Client: The target is inorganic diphosphatase from Candidatus Altarchaeota.
Target sequence: MLLSYMLVVVETPRGSLSKFAFKNGIFEVEYRTPFPSFFNYGFVKNTRGADGMPEDAIVLGKTLKQGSEVEVQEVGTVYFIDDGLVDDKMITSLDGRVTFMDRVMITVFFTAYMVFKTVHYYIEEDRVVRCRYHGFSLKAGI
Starting nanobody, numbered sequentially along the chain: QVQLVESGGGLVQPGRSLRLSCAASGYDISDSLVAWYRQAPGKQRELVASILGGDLPYYADSVKGRFTISRDNGKNTVYLQMNSLKPEDTAVYYCNVYAEDYWGQGTQVTVSS

Co-folded model of the target and the binder:
């Protein structure tokens, strides 16, 4: 059986207080947060989401270097609404495992992130918007 | 100790080609963002091209279609093939490994009649 490999480019390492995006050939700071990222965050190479951009992903486990390409396994989905629009995140890990602590950290982080994004839009853009975390699911039998 | 060594610069006539090399030692660049920047006298340093992983290149508008960035991980080296050179391409070209913020010493490219 040939295995399909999924590659994530790390934009924001776990522990970062800055959210980065890969734009124009480099990593640019999109915004700063009052709390560190609980996960490595990036995009899945060779994918296109509904907005035409690569799919967003978090990578569970140890801190990874910004700009690294890492081979991952998809293990679930975070359901999120950003400014009324679907903004789901793929959950990935290097070994296909998800620990109990990972589950706790996903819930804590994305609940805090929902609040942060709402405040961010209000302060930075003078807008009252709807940002909501709707939980996550884990795949079985990938 | 990490070192980046640029080479391949020189004086050439307009319309000719040069190939720049950025050889890394002490650090495996195979899964890193590597970029070529250039700085002409009296101007700010500008991004020319970058490559992330083995196959995700980026080019500044001023060099698209003329320059090609590539990577040889077996030699831990990134290349910039510069074709159809113009006087406006005259600059010192620098190699950068973004995640570690390592820079080479630069190599001069001069395009003149």
Structures and outcomes alike are computed, not measured: each effect comes from comparing how a structure prediction model scores the interface with and without the change. Take the starting nanobody as the template. The first variant carries Y98N, in CDR3. What does Y98 do, and what happens when asparagine replaces it?

Consultant: In the template, Y98 packs on the target's F27 and Q66 and hydrogen-bonds to the backbone of F27. With the substitution, predicted binding is improved, so N98 joins the template. The new side chain makes only light contact with I26, F27 and Q66 of the target. Elsewhere, the binder's L33 now packs on I26 and its L52 on F27. A plausible reading is that the smaller residue lets these leucines sit better against the target's greasy surface.

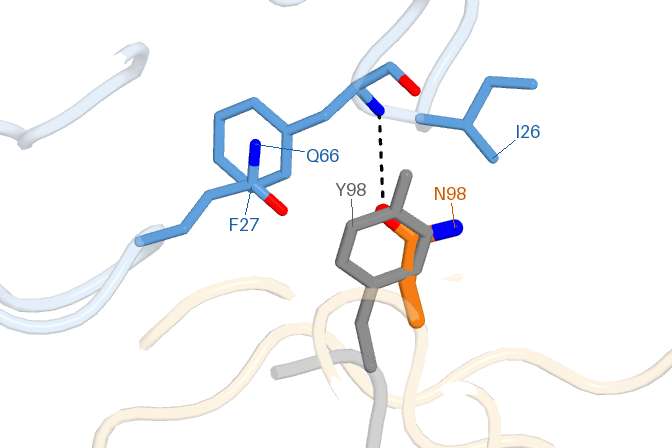
Close-up of Y98N, with the old side chain in gray, the new one in orange and the target's I26, F27 and Q66 in blue. Here and below, any dashes link polar atoms that lie close in one sampled model; the text follows the consensus of the predictions, so the two can differ.

Client: Next, a variant with two substitutions, D31E in CDR1 and A99Q in CDR3. What are those positions touching beforehand?

Consultant: D31 only grazes the target's G67 and S68, while A99 packs on Q66. The pair is predicted to improve binding, and both changes are carried forward. E31 still just grazes G67 and S68, whereas Q99 now packs on F27. The longer side chain at 99 probably helps by reaching F27, but the substitutions are made together, so neither can be given the credit.

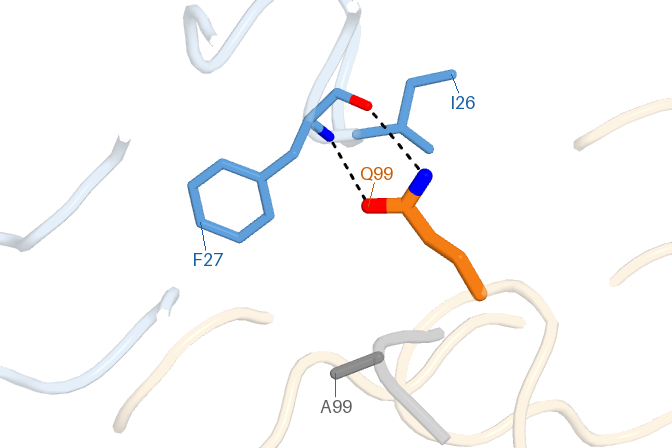
Close-up of A99Q, with the old binder laid onto the new pose and the target's I26 and F27 drawn.

Client: On that template, S50Y swaps a small CDR2 residue for a large aromatic one. What is S50's role?

Consultant: S50 hydrogen-bonds to the backbone of the target's G25. The modelled interface deteriorates badly with tyrosine there, and the template stays as it is. The model cannot place Y50 against the target with any confidence, so there are no new contacts to interpret. Size is the likely problem: tyrosine is far bulkier than serine.

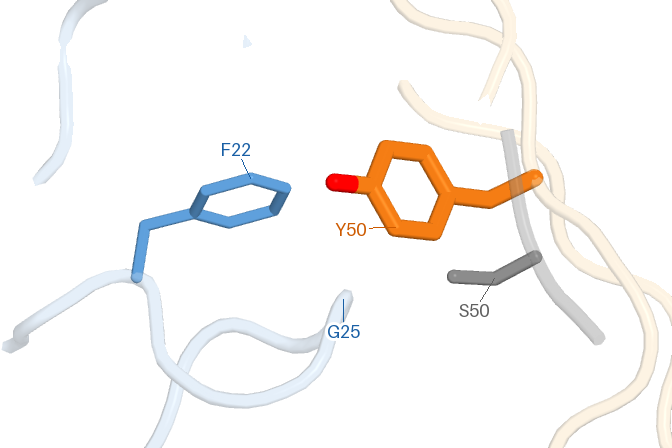
Close-up of S50Y, with the target's F22 and G25 drawn.

Client: What about L56Q, also in CDR2?

Consultant: L56 lies lightly against V9 and F43 of the target in this template. Predicted affinity is lower with glutamine, and the template keeps its leucine. Q56 holds no lasting contact with the target, although the binder's Q99 gains packing on I26. A polar side chain is probably a poor match for such greasy neighbours.

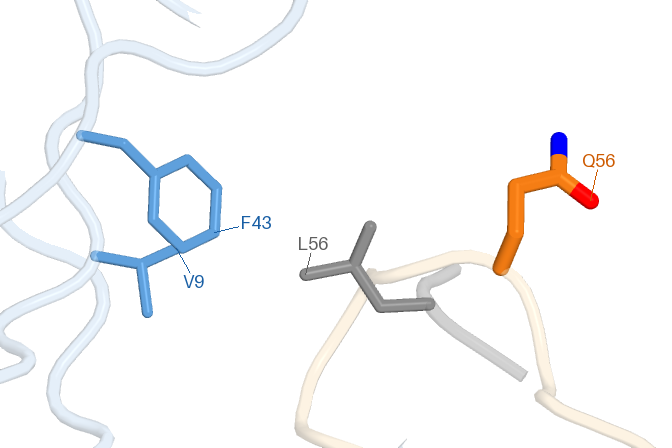
Close-up of L56Q, with the target's V9 and F43 drawn.

Client: The next variant pairs P57I in CDR2 with N98Q in CDR3, so position 98 changes again. Do the old residues contribute anything?

Consultant: Neither P57 nor N98 has a stable contact with the target in the current template. The variant is predicted to bind more tightly, and I57 and Q98 both enter the template. I57 still touches nothing on the target. Q98 packs on I26 and F27 and hydrogen-bonds to the backbone of F27, the same backbone Y98 bonded to at the start. L56 now packs on V9 and F22, while Q99 gives up its packing on F27. The contacts point towards Q98, whose side chain is longer than asparagine's, but this pair does not isolate its effect from that of I57.

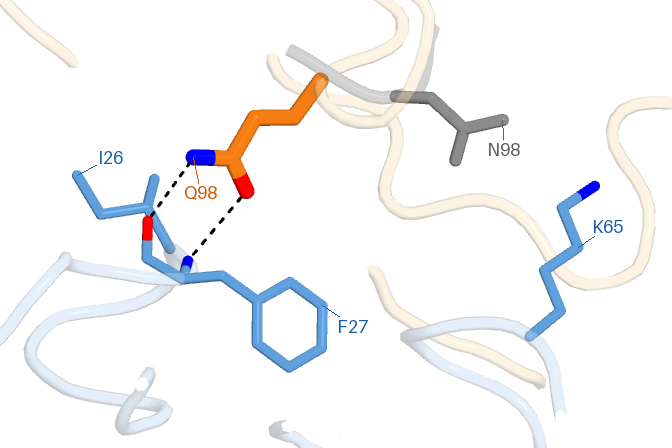
Close-up of N98Q, with the target's I26, F27 and K65 drawn.

Client: With that template, consider L56Y together with Y58D, both in CDR2.

Consultant: L56 packs on the target's V9 and F22, and Y58 on N24 and G25. Predicted binding is reduced, so the template is unchanged. Y56 moves to F22, F43 and K45, losing V9, and D58 keeps G25 but loses N24. One possible reason is that the small, charged aspartate offers less packing surface than tyrosine, though the variant cannot say which substitution does the harm.

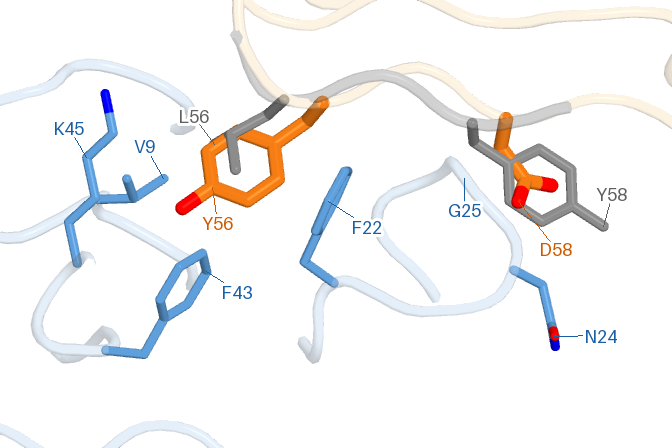
Close-up of L56Y and Y58D, with the target's V9, F22, N24, G25, F43 and K45 drawn.

Client: And S50Q with D55Y? One touches a backbone, the other is charged.

Consultant: S50 hydrogen-bonds to the backbone of G25. D55 forms a salt bridge with the target's K45, although it also sits near E69, which carries the same charge. This variant is predicted to impair binding severely, and the template stands. Neither Q50 nor Y55 has a trustworthy placement. Tyrosine cannot replace aspartate's charge opposite K45, and glutamine is larger than serine; either could contribute.

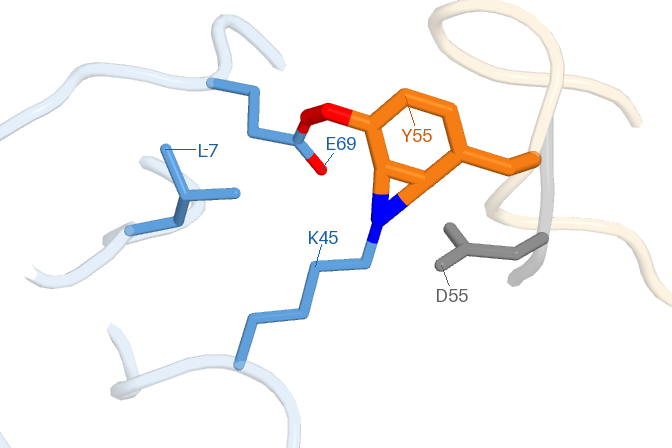
Close-up of D55Y, with the target's L7, K45 and E69 drawn.

Client: D55G tests that aspartate alone. Could losing it be a relief, given E69 nearby?

Consultant: It could, since the substitution removes the repulsion from E69 along with the salt bridge to K45. Yet the modelled interface deteriorates, and D55 stays in the template. G55 makes no steady contact with the target. The attraction to K45 therefore seems to outweigh the unfavourable closeness to E69.

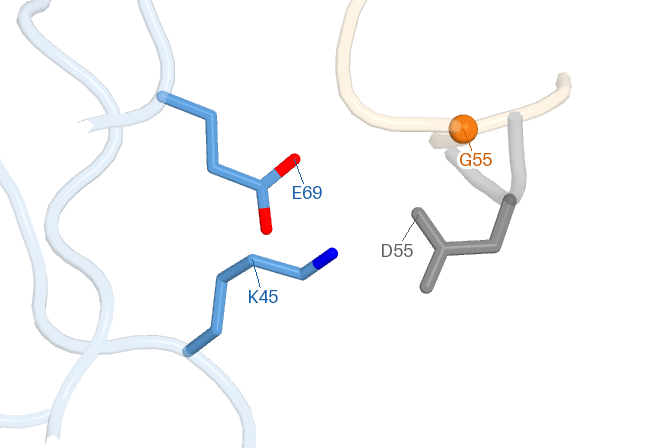
Close-up of D55G, with the target's K45 and E69 drawn.

Client: Now S50M with L56Y.

Consultant: The contacts at stake are S50's hydrogen bond to the backbone of G25 and L56's packing on V9 and F22. The variant is predicted to bind much more weakly, and neither change is kept. The model gives no dependable position for M50 or Y56. Methionine is both larger than serine and unable to make serine's hydrogen bond, a likely handicap, but the two effects are not separated here.

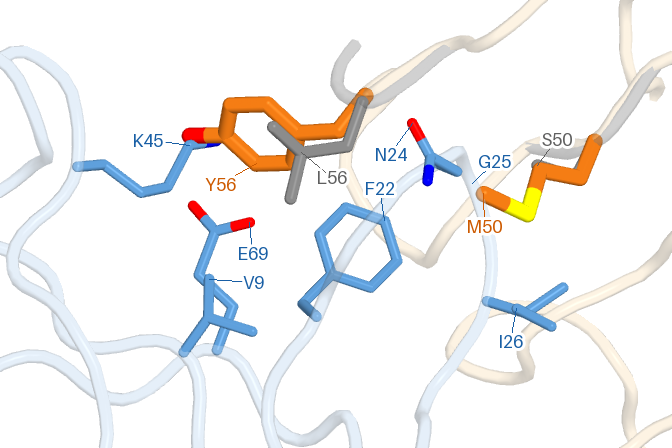
Close-up of L56Y and S50M, with the variant laid onto the earlier design's pose and the target's V9, F22, N24, G25, I26, K45 and E69 drawn.

Client: Moving to CDR1, what does L33N do?

Consultant: L33 packs on the target's F22, I26 and F27. Predicted affinity is much lower with asparagine, so the leucine remains. N33 keeps only F27 and adds a hydrogen bond to Q66, and the whole pose shifts. D55 loses its salt bridge with K45 and its proximity to E69, and L52 loses G67. In return, L47 packs on G25, and the backbone of G54 hydrogen-bonds to that of G67. Putting a polar group among greasy residues is the probable cause.

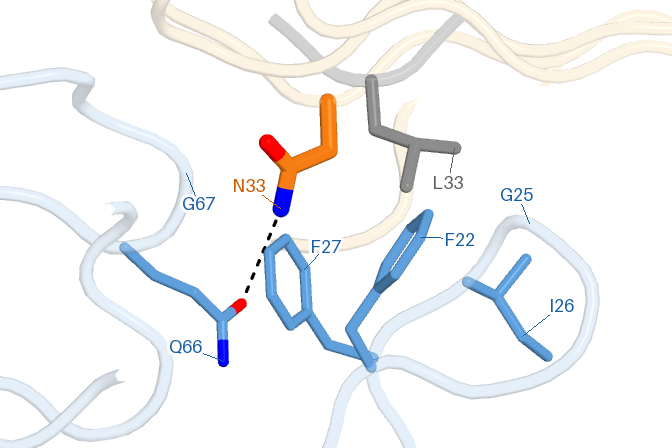
Close-up of L33N, with the target's F22, G25, I26, F27, Q66 and G67 drawn.

Client: Then L33I, which stays greasy, alongside E31I?

Consultant: L33 has the packing just described, and E31 grazes G67 and S68. Even so, predicted binding is strongly reduced, and the template is retained. I33 still packs on F22, I26 and F27, I31 brushes K65 and Q66 as well as G67 and S68, and Q99 regains packing on F27. The contacts do not explain this result, and the pair does not show which isoleucine is responsible.

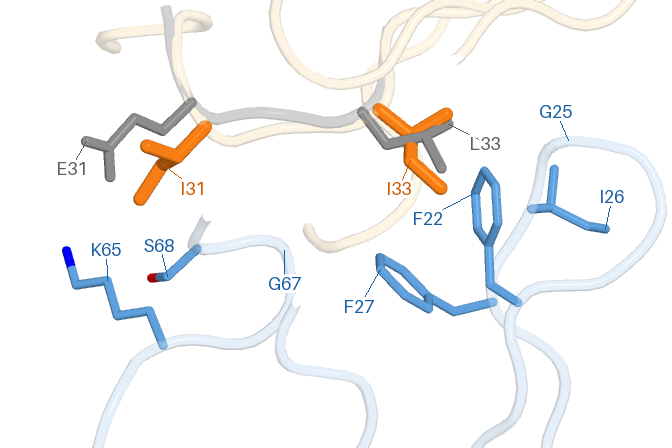
Close-up of L33I and E31I, with the target's F22, G25, I26, F27, K65, G67 and S68 drawn.

Client: Back to CDR2 for S50H. Histidine can hydrogen-bond, so might it keep the link to the backbone of G25?

Consultant: That link does not appear to survive. The modelled interface deteriorates sharply, and S50 stays. H50 has no reliable placement against the target. As with Y50, the simplest inference is that the side chain is too large for this spot, whatever its polarity.

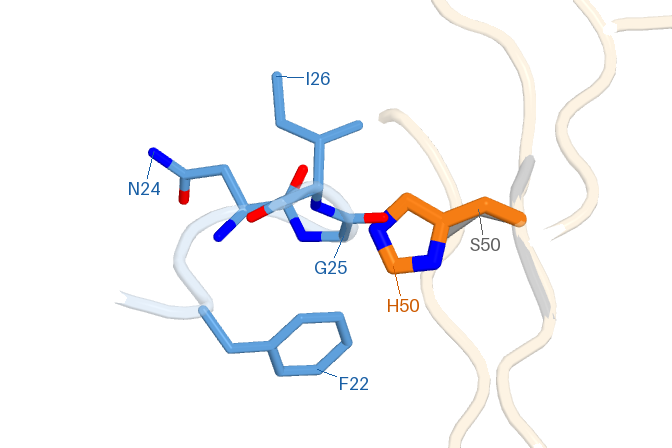
Close-up of S50H, with the variant laid onto the earlier design's pose and the target's F22, N24, G25 and I26 drawn.

Client: What of Y58G combined with Q99I?

Consultant: Y58 packs on N24 and G25, and Q99 in this template hydrogen-bonds to the backbone of the target's Q66. The variant is predicted to impair binding heavily, so both residues are kept. Neither G58 nor I99 can be placed confidently. Glycine has no side chain to pack, and isoleucine cannot form glutamine's hydrogen bond; how the loss divides between them is unknown.

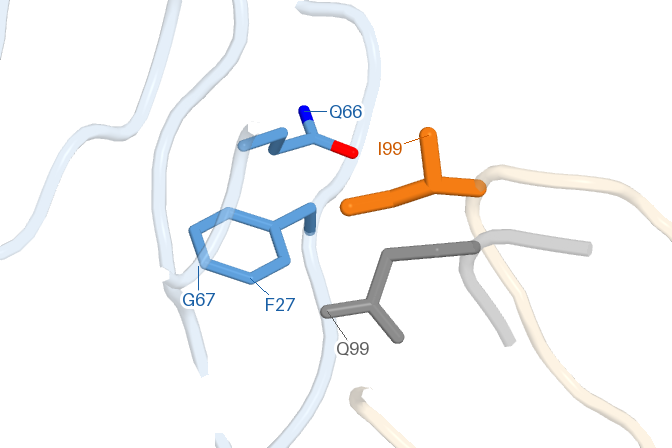
Close-up of Q99I, with the target's F27, Q66 and G67 drawn.

Client: And Y27I with L33P, both in CDR1?

Consultant: Y27 hydrogen-bonds to the target's K65, and L33 packs on F22, I26 and F27. Predicted binding is far weaker, and the template does not change. Both new residues lack a credible pose. Isoleucine cannot hydrogen-bond to K65 through its side chain, which may matter, but proline arrives at the same time.

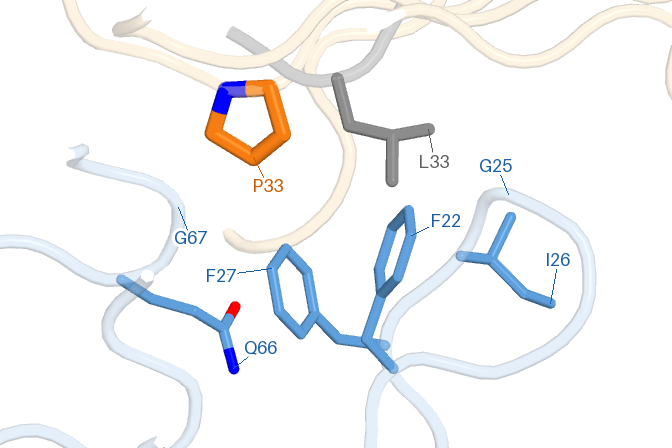
Close-up of L33P, with the target's F22, G25, I26, F27, Q66 and G67 drawn.

Client: E31V with L52V looks milder. Is it?

Consultant: E31 grazes G67 and S68, and L52 packs on F22, F27 and G67. The variant is predicted to bind more weakly, though the drop is less severe than for the CDR1 pair before it, and the template holds. V52 touches the same target residues as L52, V31 brushes K65 and Q66 in addition, and L47 gains G25. Q99 now hydrogen-bonds to Q66 itself instead of its backbone. Valine's smaller size may weaken the packing at 52, but the contacts give no clear answer.

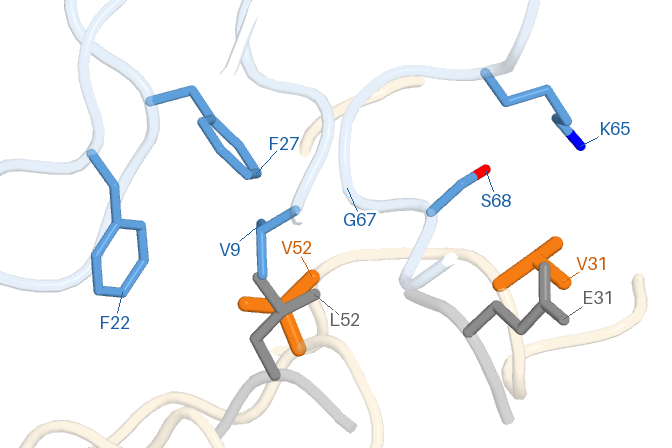
Close-up of L52V and E31V, with the target's V9, F22, F27, K65, G67 and S68 drawn.

Client: Y27F removes only a hydroxyl. It comes with S50D.

Consultant: Y27 hydrogen-bonds to K65 and S50 to the backbone of G25. Predicted affinity falls steeply, leaving the template as it was. F27 and D50 both lack a confident position. Phenylalanine cannot make tyrosine's hydrogen bond, and aspartate brings a charge and slightly more bulk than serine, so either substitution could be at fault.

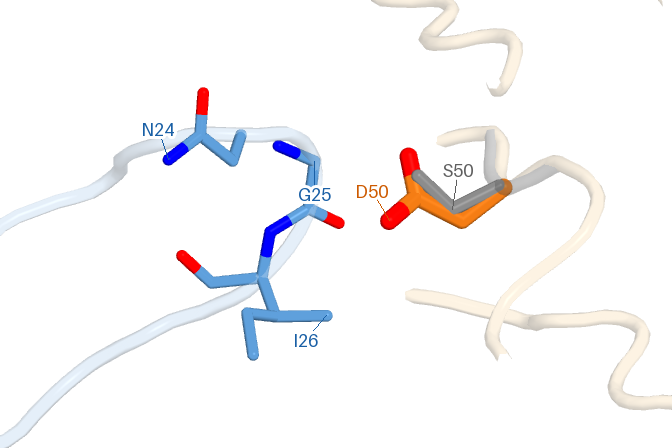
Close-up of S50D, with the variant laid onto the earlier design's pose and the target's N24, G25 and I26 drawn.

Client: Q99E, then. With the target's K65 close by, would a negative charge help?

Consultant: Q99 hydrogen-bonds to the backbone of Q66. Predicted binding is reduced with glutamate, and Q99 stays. E99 does pack on K65, but the hydrogen bond to Q66 is gone. Being near a lysine apparently does not make up for that loss.

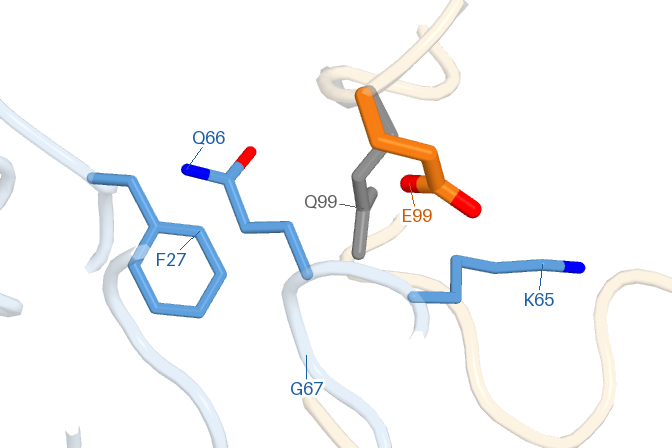
Close-up of Q99E, with the target's F27, K65, Q66 and G67 drawn.

Client: Which design is best overall?

Consultant: The template carrying E31, I57, Q98 and Q99. Its modelled interface is a large improvement on the starting nanobody's, though the model is only moderately confident in it.
Best design: QVQLVESGGGLVQPGRSLRLSCAASGYDISESLVAWYRQAPGKQRELVASILGGDLIYYADSVKGRFTISRDNGKNTVYLQMNSLKPEDTAVYYCNVQQEDYWGQGTQVTVSS

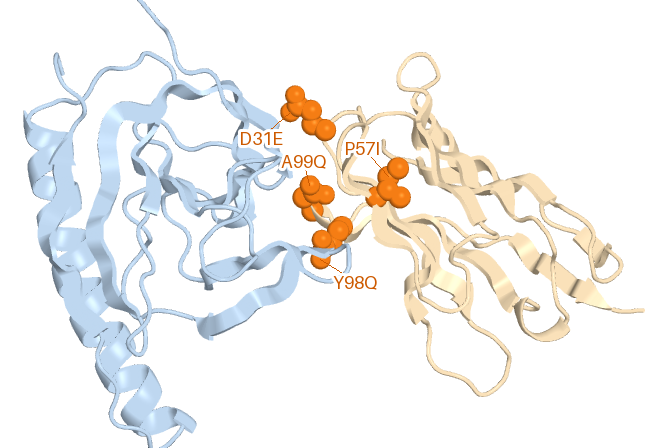
The whole final complex, with the target in pale blue, the binder in pale orange and the side chains that differ from the start as orange spheres.

Client: So what does this target want from a binder?

Consultant: The predictions favor greasy side chains over the target's V9, F22, I26 and F27. Leucine serves at 33, 52 and 56: asparagine at 33 and glutamine at 56 each lower predicted binding on their own. Similar shapes are not safe substitutes either, since isoleucine at 33 and valine at 52 appear only in weaker pairs.

Position 50 favors a small serine that reaches the backbone of G25. Tyrosine and histidine each fail badly there alone, and every other replacement sits in a variant that loses heavily. Position 55 favors aspartate facing K45, despite E69.

In CDR3, the predictions favor glutamine at 98 and 99, bonding to the backbones of F27 and Q66. At 98, asparagine alone already improves on tyrosine; glutamine's further gain is shared with I57. At 99, glutamate alone is worse. Tyrosine looks worth keeping at 27, near K65, and at 58, against N24 and G25, but both were changed only in pairs, so that advice is tentative. The same doubt covers E31 and I57, which have little or no contact with the target.

What to avoid, on these predictions, is bulk at 50, polar groups among the leucines, and loss of the charge at 55.